# Side-chain swaps in a minibinder against a DUF6924 protein

The binder covers a largely acidic surface, bordered by a small hydrophobic patch, on a DUF6924 domain-containing protein from Streptomycetaceae.

Target: MTRSLPDTRRRGELVPVVFRTDYADDRVWQEVRTALDEPDDFGEKESWLVDDPAWHGATVDDVLTAVLADEHLGEDLSVVFVADEVTMGSPLRALLAVTTLTRADCEDEAEYAALTEHGRVFRTEPQGVHPISVNLELANMDFEDFSASAAVAPERVFRADWRAAL

Starting binder, 83 residues: SKEFLRLLAESFENALEEVSDDLGLDAEEYAFDPSSKEEFEKAMDRFYEKLEEMLANGEDVEKLKRGIAVVRRHMRKFNKRLK

Backbone model:
Amino acid sequence: MTRSLPDTRRRGELVPVVFRTDYADDRVWQEVRTALDEPDDFGEKESWLVDDPAWHGATVDDVLTAVLADEHLGEDLSVVFVADEVTMGSPLRALLAVTTLTRADCEDEAEYAALTEHGRVFRTEPQGVHPISVNLELANMDFEDFSASAAVAPERVFRADWRAAL
Amino acid sequence: SKEFLRLLAESFENALEEVSDDLGLDAEEYAFDPSSKEEFEKAMDRFYEKLEEMLANGEDVEKLKRGIAVVRRHMRKFNKRLK
């Protein structure tokens, strides 16, 4: 099967991008979608989904290669999210958040090392997807701010109420 | 897109005001038209150069390093979008 992206020109501004890479159970996936779209006090949420069985078993590298090669996503995204086998099997439905930061984005190796100190991935509750994506895309925060927080959180999963706990 | 650039520029404007207040700088000296890509680039460059100058002079090192990191973050995002 050939992997392709939906029309990336139809992605709304600041809308998070989520790849589904596990296709064993559509019911569990619908639970993940419901949690992603859970409204807050300011209204309904939207996510831009790659929901095509051709992506079954895709690795983080497969996802990043497709994102960075795409003209629109490669320019816009600071993070991409993956709903994988771990997501589907986890009580928290924790998605993988993946930085799009490359060495070329940084001034030097020291900057890149500092911004990836806690790795290039971390796990987040579905409710964290929108605030993470928006804050990174608008340069309000760095990926490292979230990955460092996740590293010390219970089960190493970032929780959407992180600011309230501080 | 034009809307995204405007939103990113507004994010920088807010950061510029906060950092300027923290450091006792006049944010109006770094004002720019947020709909202008060229003015946005120049404002980021001017502000970055000012912070680097103050850091080289030994002024309030910790606040300046935080301000520089903020400007660097916006520069990385802006440059990535245009490359």

All structures and changes in binding described here are computed, and none has been checked by experiment. Each variant is compared with the baseline, the best design so far.

## Arg76→Asn

Problem: Will Arg76→Asn, in helix 3, let the binder engage the target more strongly?

Solution: No, far less strongly, by prediction. Arg76 forms salt bridges with target Glu111 and Asp142 and lies against Asp105 and Leu115. Short, neutral asparagine probably cannot replace these links, and the variant finds no reliable placement.

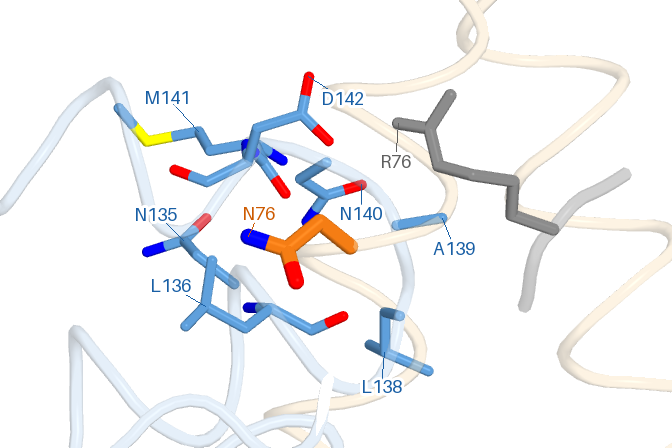
Arg76→Asn overlaid on the earlier pose near target Asn140, Met141 and Asp142, with the old side chain gray, the new orange and target residues blue. Dashes in these pictures mark polar contacts in a single prediction; the text goes by what most predictions agree on, which may be fewer bonds.

## Arg73→Tyr

Problem: Does Arg73→Tyr, in helix 3, hurt or help binding?

Solution: It hurts predicted binding badly. Arg73 hydrogen-bonds to the backbone of target Ala139 and Asn140, rests on Met141 and pairs with Asp142. Tyrosine lacks arginine's charge and multiple donors, which may explain why the binder's position becomes uncertain.

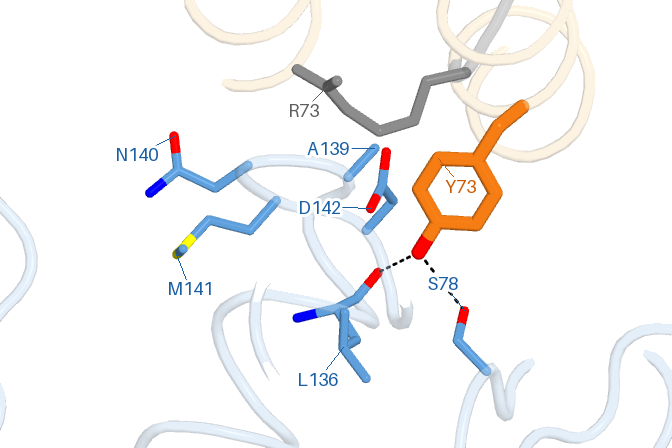
Arg73→Tyr beside target residues Ala139 to Asp142.

## Phe47→Leu

Problem: Would Phe47→Leu, in helix 2, be a gain or a loss for binding?

Solution: A predicted gain, and it joins the baseline. Neither side chain steadily touches the target, so the effect is presumably indirect. Elsewhere, binder Tyr48 gains a hydrogen bond to target Glu107, Lys77 a salt bridge to Glu137, and Lys80 contact with Glu75, while Ser11 loses its packing against Leu138.

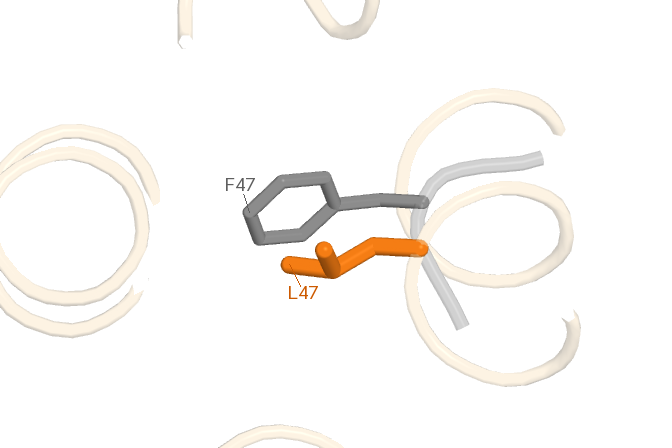
Phe47→Leu, with no target residue close enough to show.

## Arg76→Gly

Problem: Weaker or stronger: the binder with Arg76→Gly?

Solution: Much weaker in the model. Glycine has no side chain to reach target Glu111 and Asp142, so both salt bridges vanish. Its flexibility may also loosen helix 3.

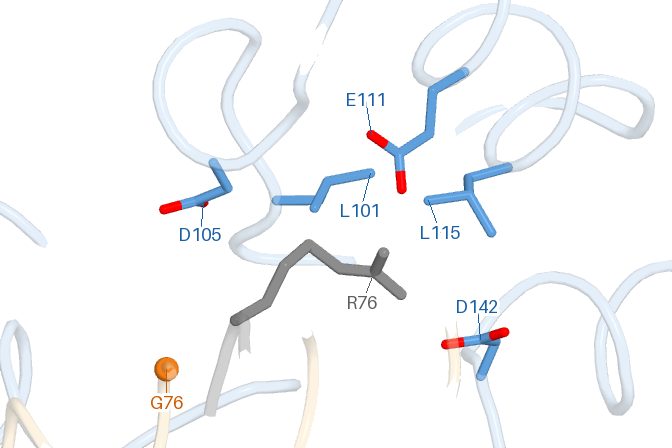
Arg76→Gly near target Asp105, Glu111 and Asp142.

## Arg73→His

Problem: Will Arg73→His strengthen the binder's hold?

Solution: No, the predicted hold is far weaker. No trustworthy complex emerges. Histidine, shorter and mostly neutral, probably cannot span the target's Ala139 backbone and Asp142 as arginine does.

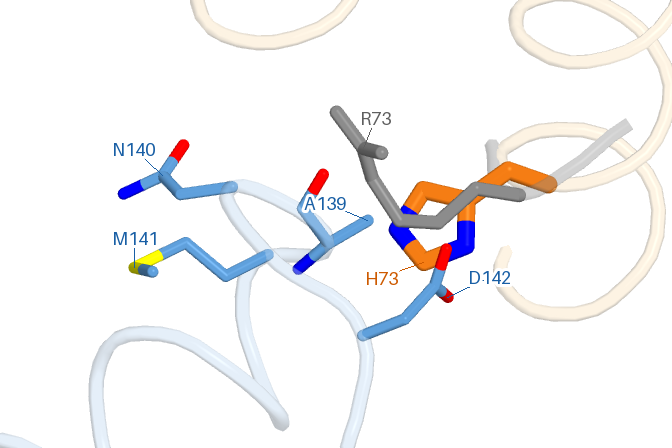
Arg73→His beside target residues Ala139 to Asp142.

## Arg76→Asp

Problem: Does Arg76→Asp hurt or help binding?

Solution: It hurts computed binding severely. Aspartate only grazes target Asp105, and the bridges to Glu111 and Asp142 disappear. A negative charge likely suits this acidic cluster poorly.

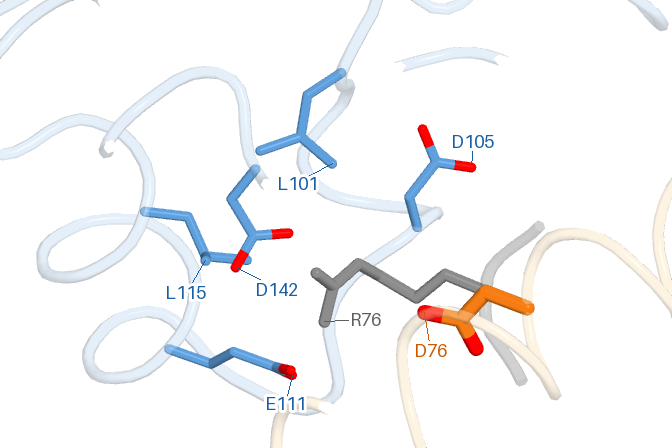
Arg76→Asp near target Asp105, Glu111 and Asp142.

## Arg73→Leu

Problem: Would Arg73→Leu be a gain or a loss?

Solution: A large predicted loss. Leucine can neither hydrogen-bond to the target's loop nor pair with its Asp142, and the binder cannot be placed with confidence. Together with tyrosine and histidine, this suggests that packing alone cannot replace arginine's polar grip.

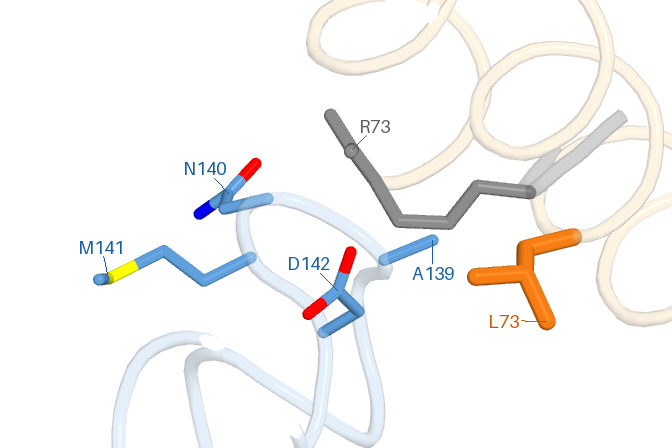
Arg73→Leu beside target residues Ala139 to Asp142.

## Arg72→Lys

Problem: Weaker or stronger: the binder with Arg72→Lys, in helix 3?

Solution: Weaker, as modelled. Lysine keeps the bridge to target Glu111 and adds one to Glu107, so its own contacts do not explain the drop. The cost may lie elsewhere: binder Arg76, Lys77 and Lys80 lose contacts with target Asp105, Glu137 and Glu75, respectively.

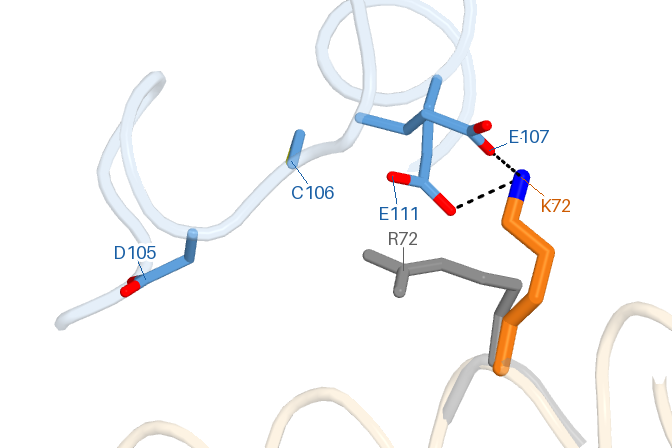
Arg72→Lys near target Glu107 and Glu111.

## Lys80→Glu

Problem: Will Lys80→Glu, in helix 3, let the binder engage more strongly?

Solution: No, it is expected to engage far less strongly. Lys80 lies against target Glu75 and forms a salt bridge with Asp105. Glutamate puts a like charge beside that aspartate, probably turning attraction into repulsion.

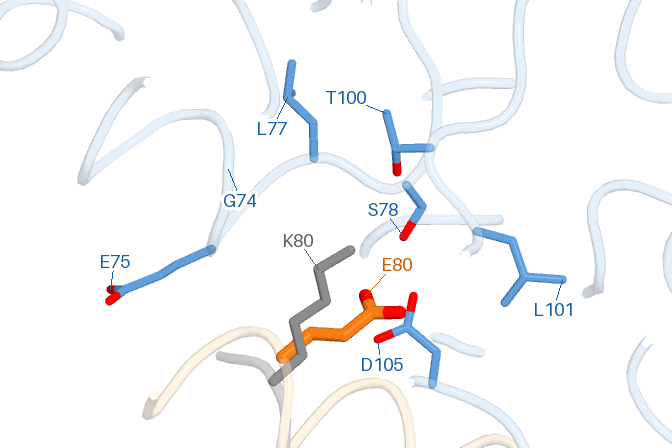
Lys80→Glu near target Glu75, Thr100 and Asp105.

## Lys80→Arg

Problem: Does Lys80→Arg hurt or help?

Solution: It hurts predicted binding. Arginine keeps the bridge to target Asp105 and adds hydrogen bonds to Gly74, Leu77 and Thr100, but leaves Glu75. Binder Lys77 and Arg81 lose bridges to target Glu137 and Glu13, so the bulkier group may unsettle its neighbors.

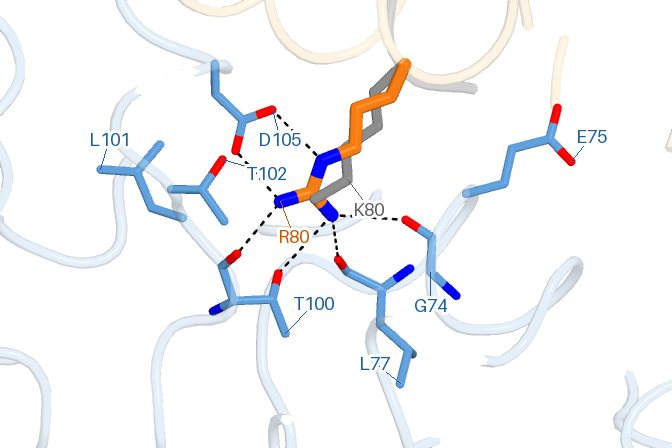
Lys80→Arg near target Gly74, Leu77, Thr100 and Asp105.

## Arg72→His

Problem: Would Arg72→His be a gain or a loss?

Solution: A large computed loss. Histidine touches target Glu107, but the salt bridge to Glu111 gives way to a hydrogen bond. Since lysine costs less, positive charge seems to matter here.

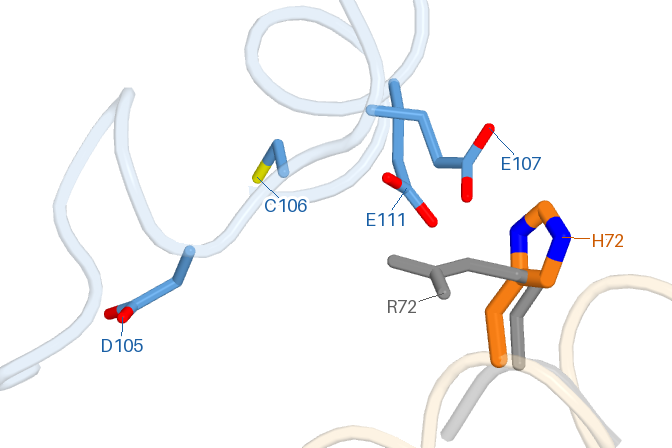
Arg72→His near target Glu107 and Glu111.

## Ser11→Leu

Problem: Weaker or stronger: the binder with Ser11→Leu, in helix 1?

Solution: Far weaker, by prediction. Serine hydrogen-bonds to target Asn140 and the backbone of Leu138. Leucine merely leans on Leu138, which apparently cannot repay the lost bonds.

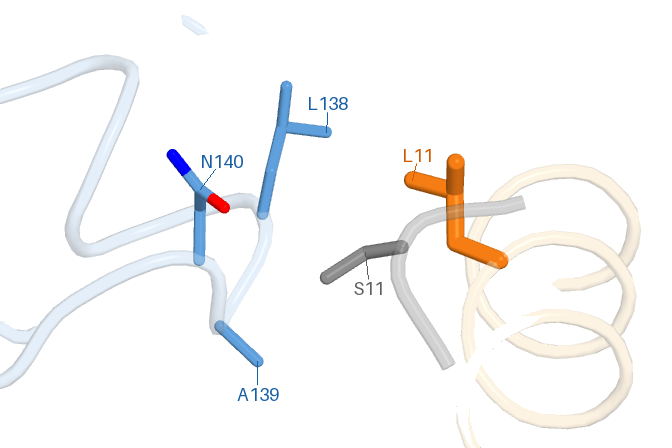
Ser11→Leu beside target Leu138, Ala139 and Asn140.

## Leu8→Phe

Problem: Will Leu8→Phe, in helix 1, let the binder engage more strongly?

Solution: Yes, more strongly in the model, and it joins Leu47 in the baseline. Leucine touches only target Leu138, while the larger ring also reaches Ala139, likely covering this hydrophobic patch better. Binder His74 gains a hydrogen bond to the target's Ala139 backbone, and Arg72 a bridge to Glu107.

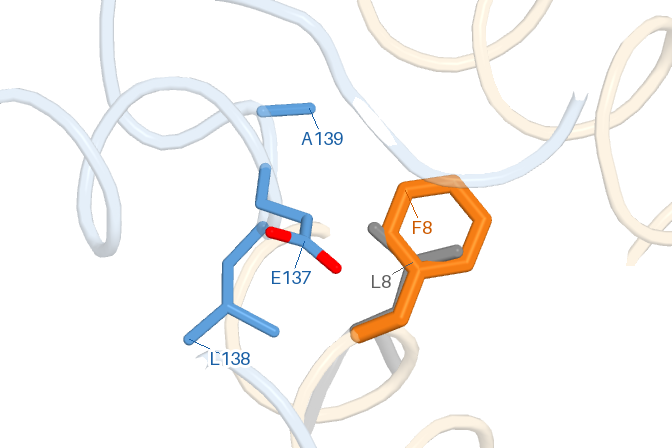
Leu8→Phe beside target Glu137, Leu138 and Ala139.

## His74→Asn

Problem: Does His74→Asn, in helix 3, hurt or help?

Solution: It hurts predicted binding greatly. Histidine sits against target Ala139 and bonds to its backbone, whereas asparagine scarcely reaches it. Binder Phe8 also loses Ala139, suggesting that the two rings support each other.

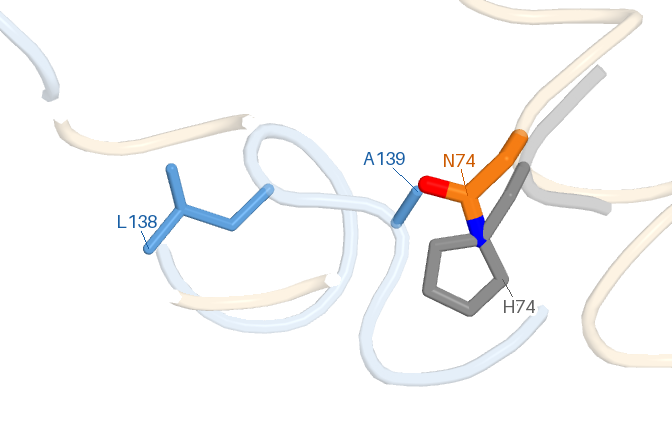
His74→Asn beside target Leu138 and Ala139.

## Arg72→Lys, revisited

Problem: On the present baseline, would Arg72→Lys be a gain or a loss?

Solution: Neither one: predicted binding is about the same, and Arg72 stays. Both side chains bridge to target Glu107 and Glu111, though binder Tyr48 and Arg76 lose some contacts. The cost of this swap appears to depend on the surrounding design.

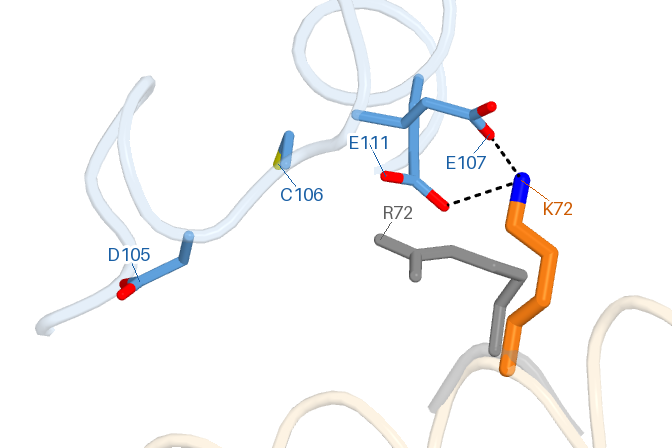
Arg72→Lys near target Glu107 and Glu111.

## Lys2→Ala

Problem: Weaker or stronger: the binder with Lys2→Ala, in helix 1?

Solution: Neither, as computed, so Lys2 stays. Neither residue makes lasting contact with the target, which probably explains the indifference.

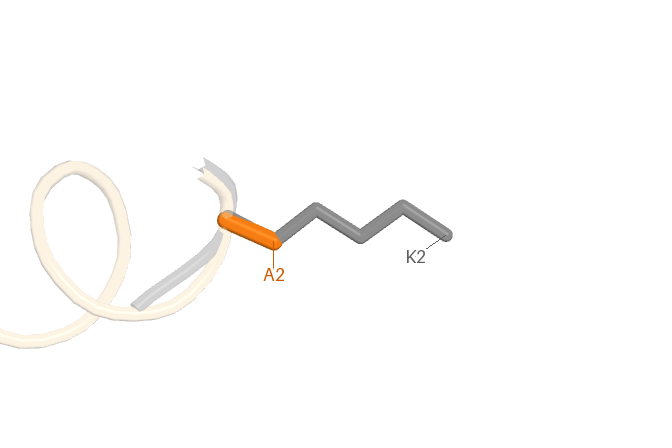
Lys2→Ala, with no target residue close enough to show.

## Ser11→Met

Problem: Will Ser11→Met let the binder engage more strongly?

Solution: No, less strongly, by prediction. Methionine rests against target Asn140 but gives up serine's hydrogen bonds to it and to Leu138. It costs less than leucine, perhaps because an unbranched chain fits more easily.

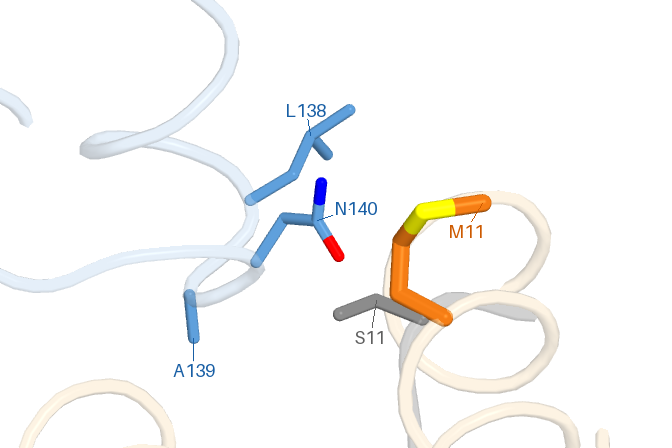
Ser11→Met beside target Leu138, Ala139 and Asn140.

## What this target wants

The best design carries Phe47→Leu and Leu8→Phe. It is predicted to bind far better than the start, with a confidently modelled interface.

Final binder: SKEFLRLFAESFENALEEVSDDLGLDAEEYAFDPSSKEEFEKAMDRLYEKLEEMLANGEDVEKLKRGIAVVRRHMRKFNKRLK

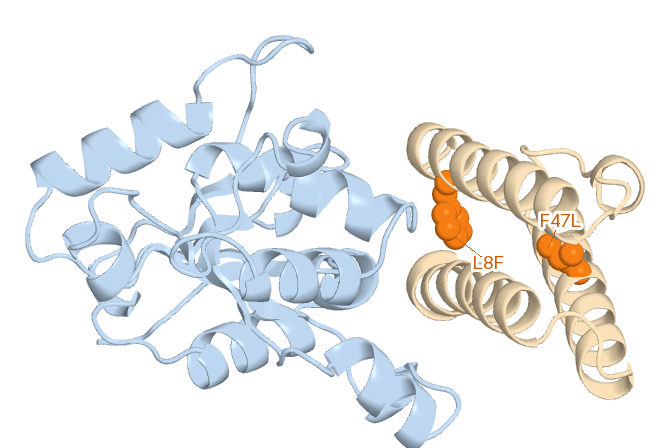
The final complex, with the target pale blue, the binder pale orange and the swapped side chains, Phe8 and Leu47, as orange spheres.

The predictions favor long, positive side chains on helix 3 facing the target's acids: Arg73 at the loop from Ala139 to Asp142, Arg76 at Glu111 and Asp142, and Lys80, in preference to arginine, at Asp105. Binder position 72 favors arginine, with lysine matching it only on the baseline containing Phe8.

Around target Leu138 to Asn140, they favor the binder's Phe8 for packing, His74 for packing and a backbone bond, and small, polar Ser11. Away from the interface, leucine is preferred to phenylalanine at 47.

They argue against removing or reversing those positive charges, shortening His74, or making position 11 hydrophobic. Extra local bonds can accompany weaker predicted binding, so each swap is best judged across the whole interface.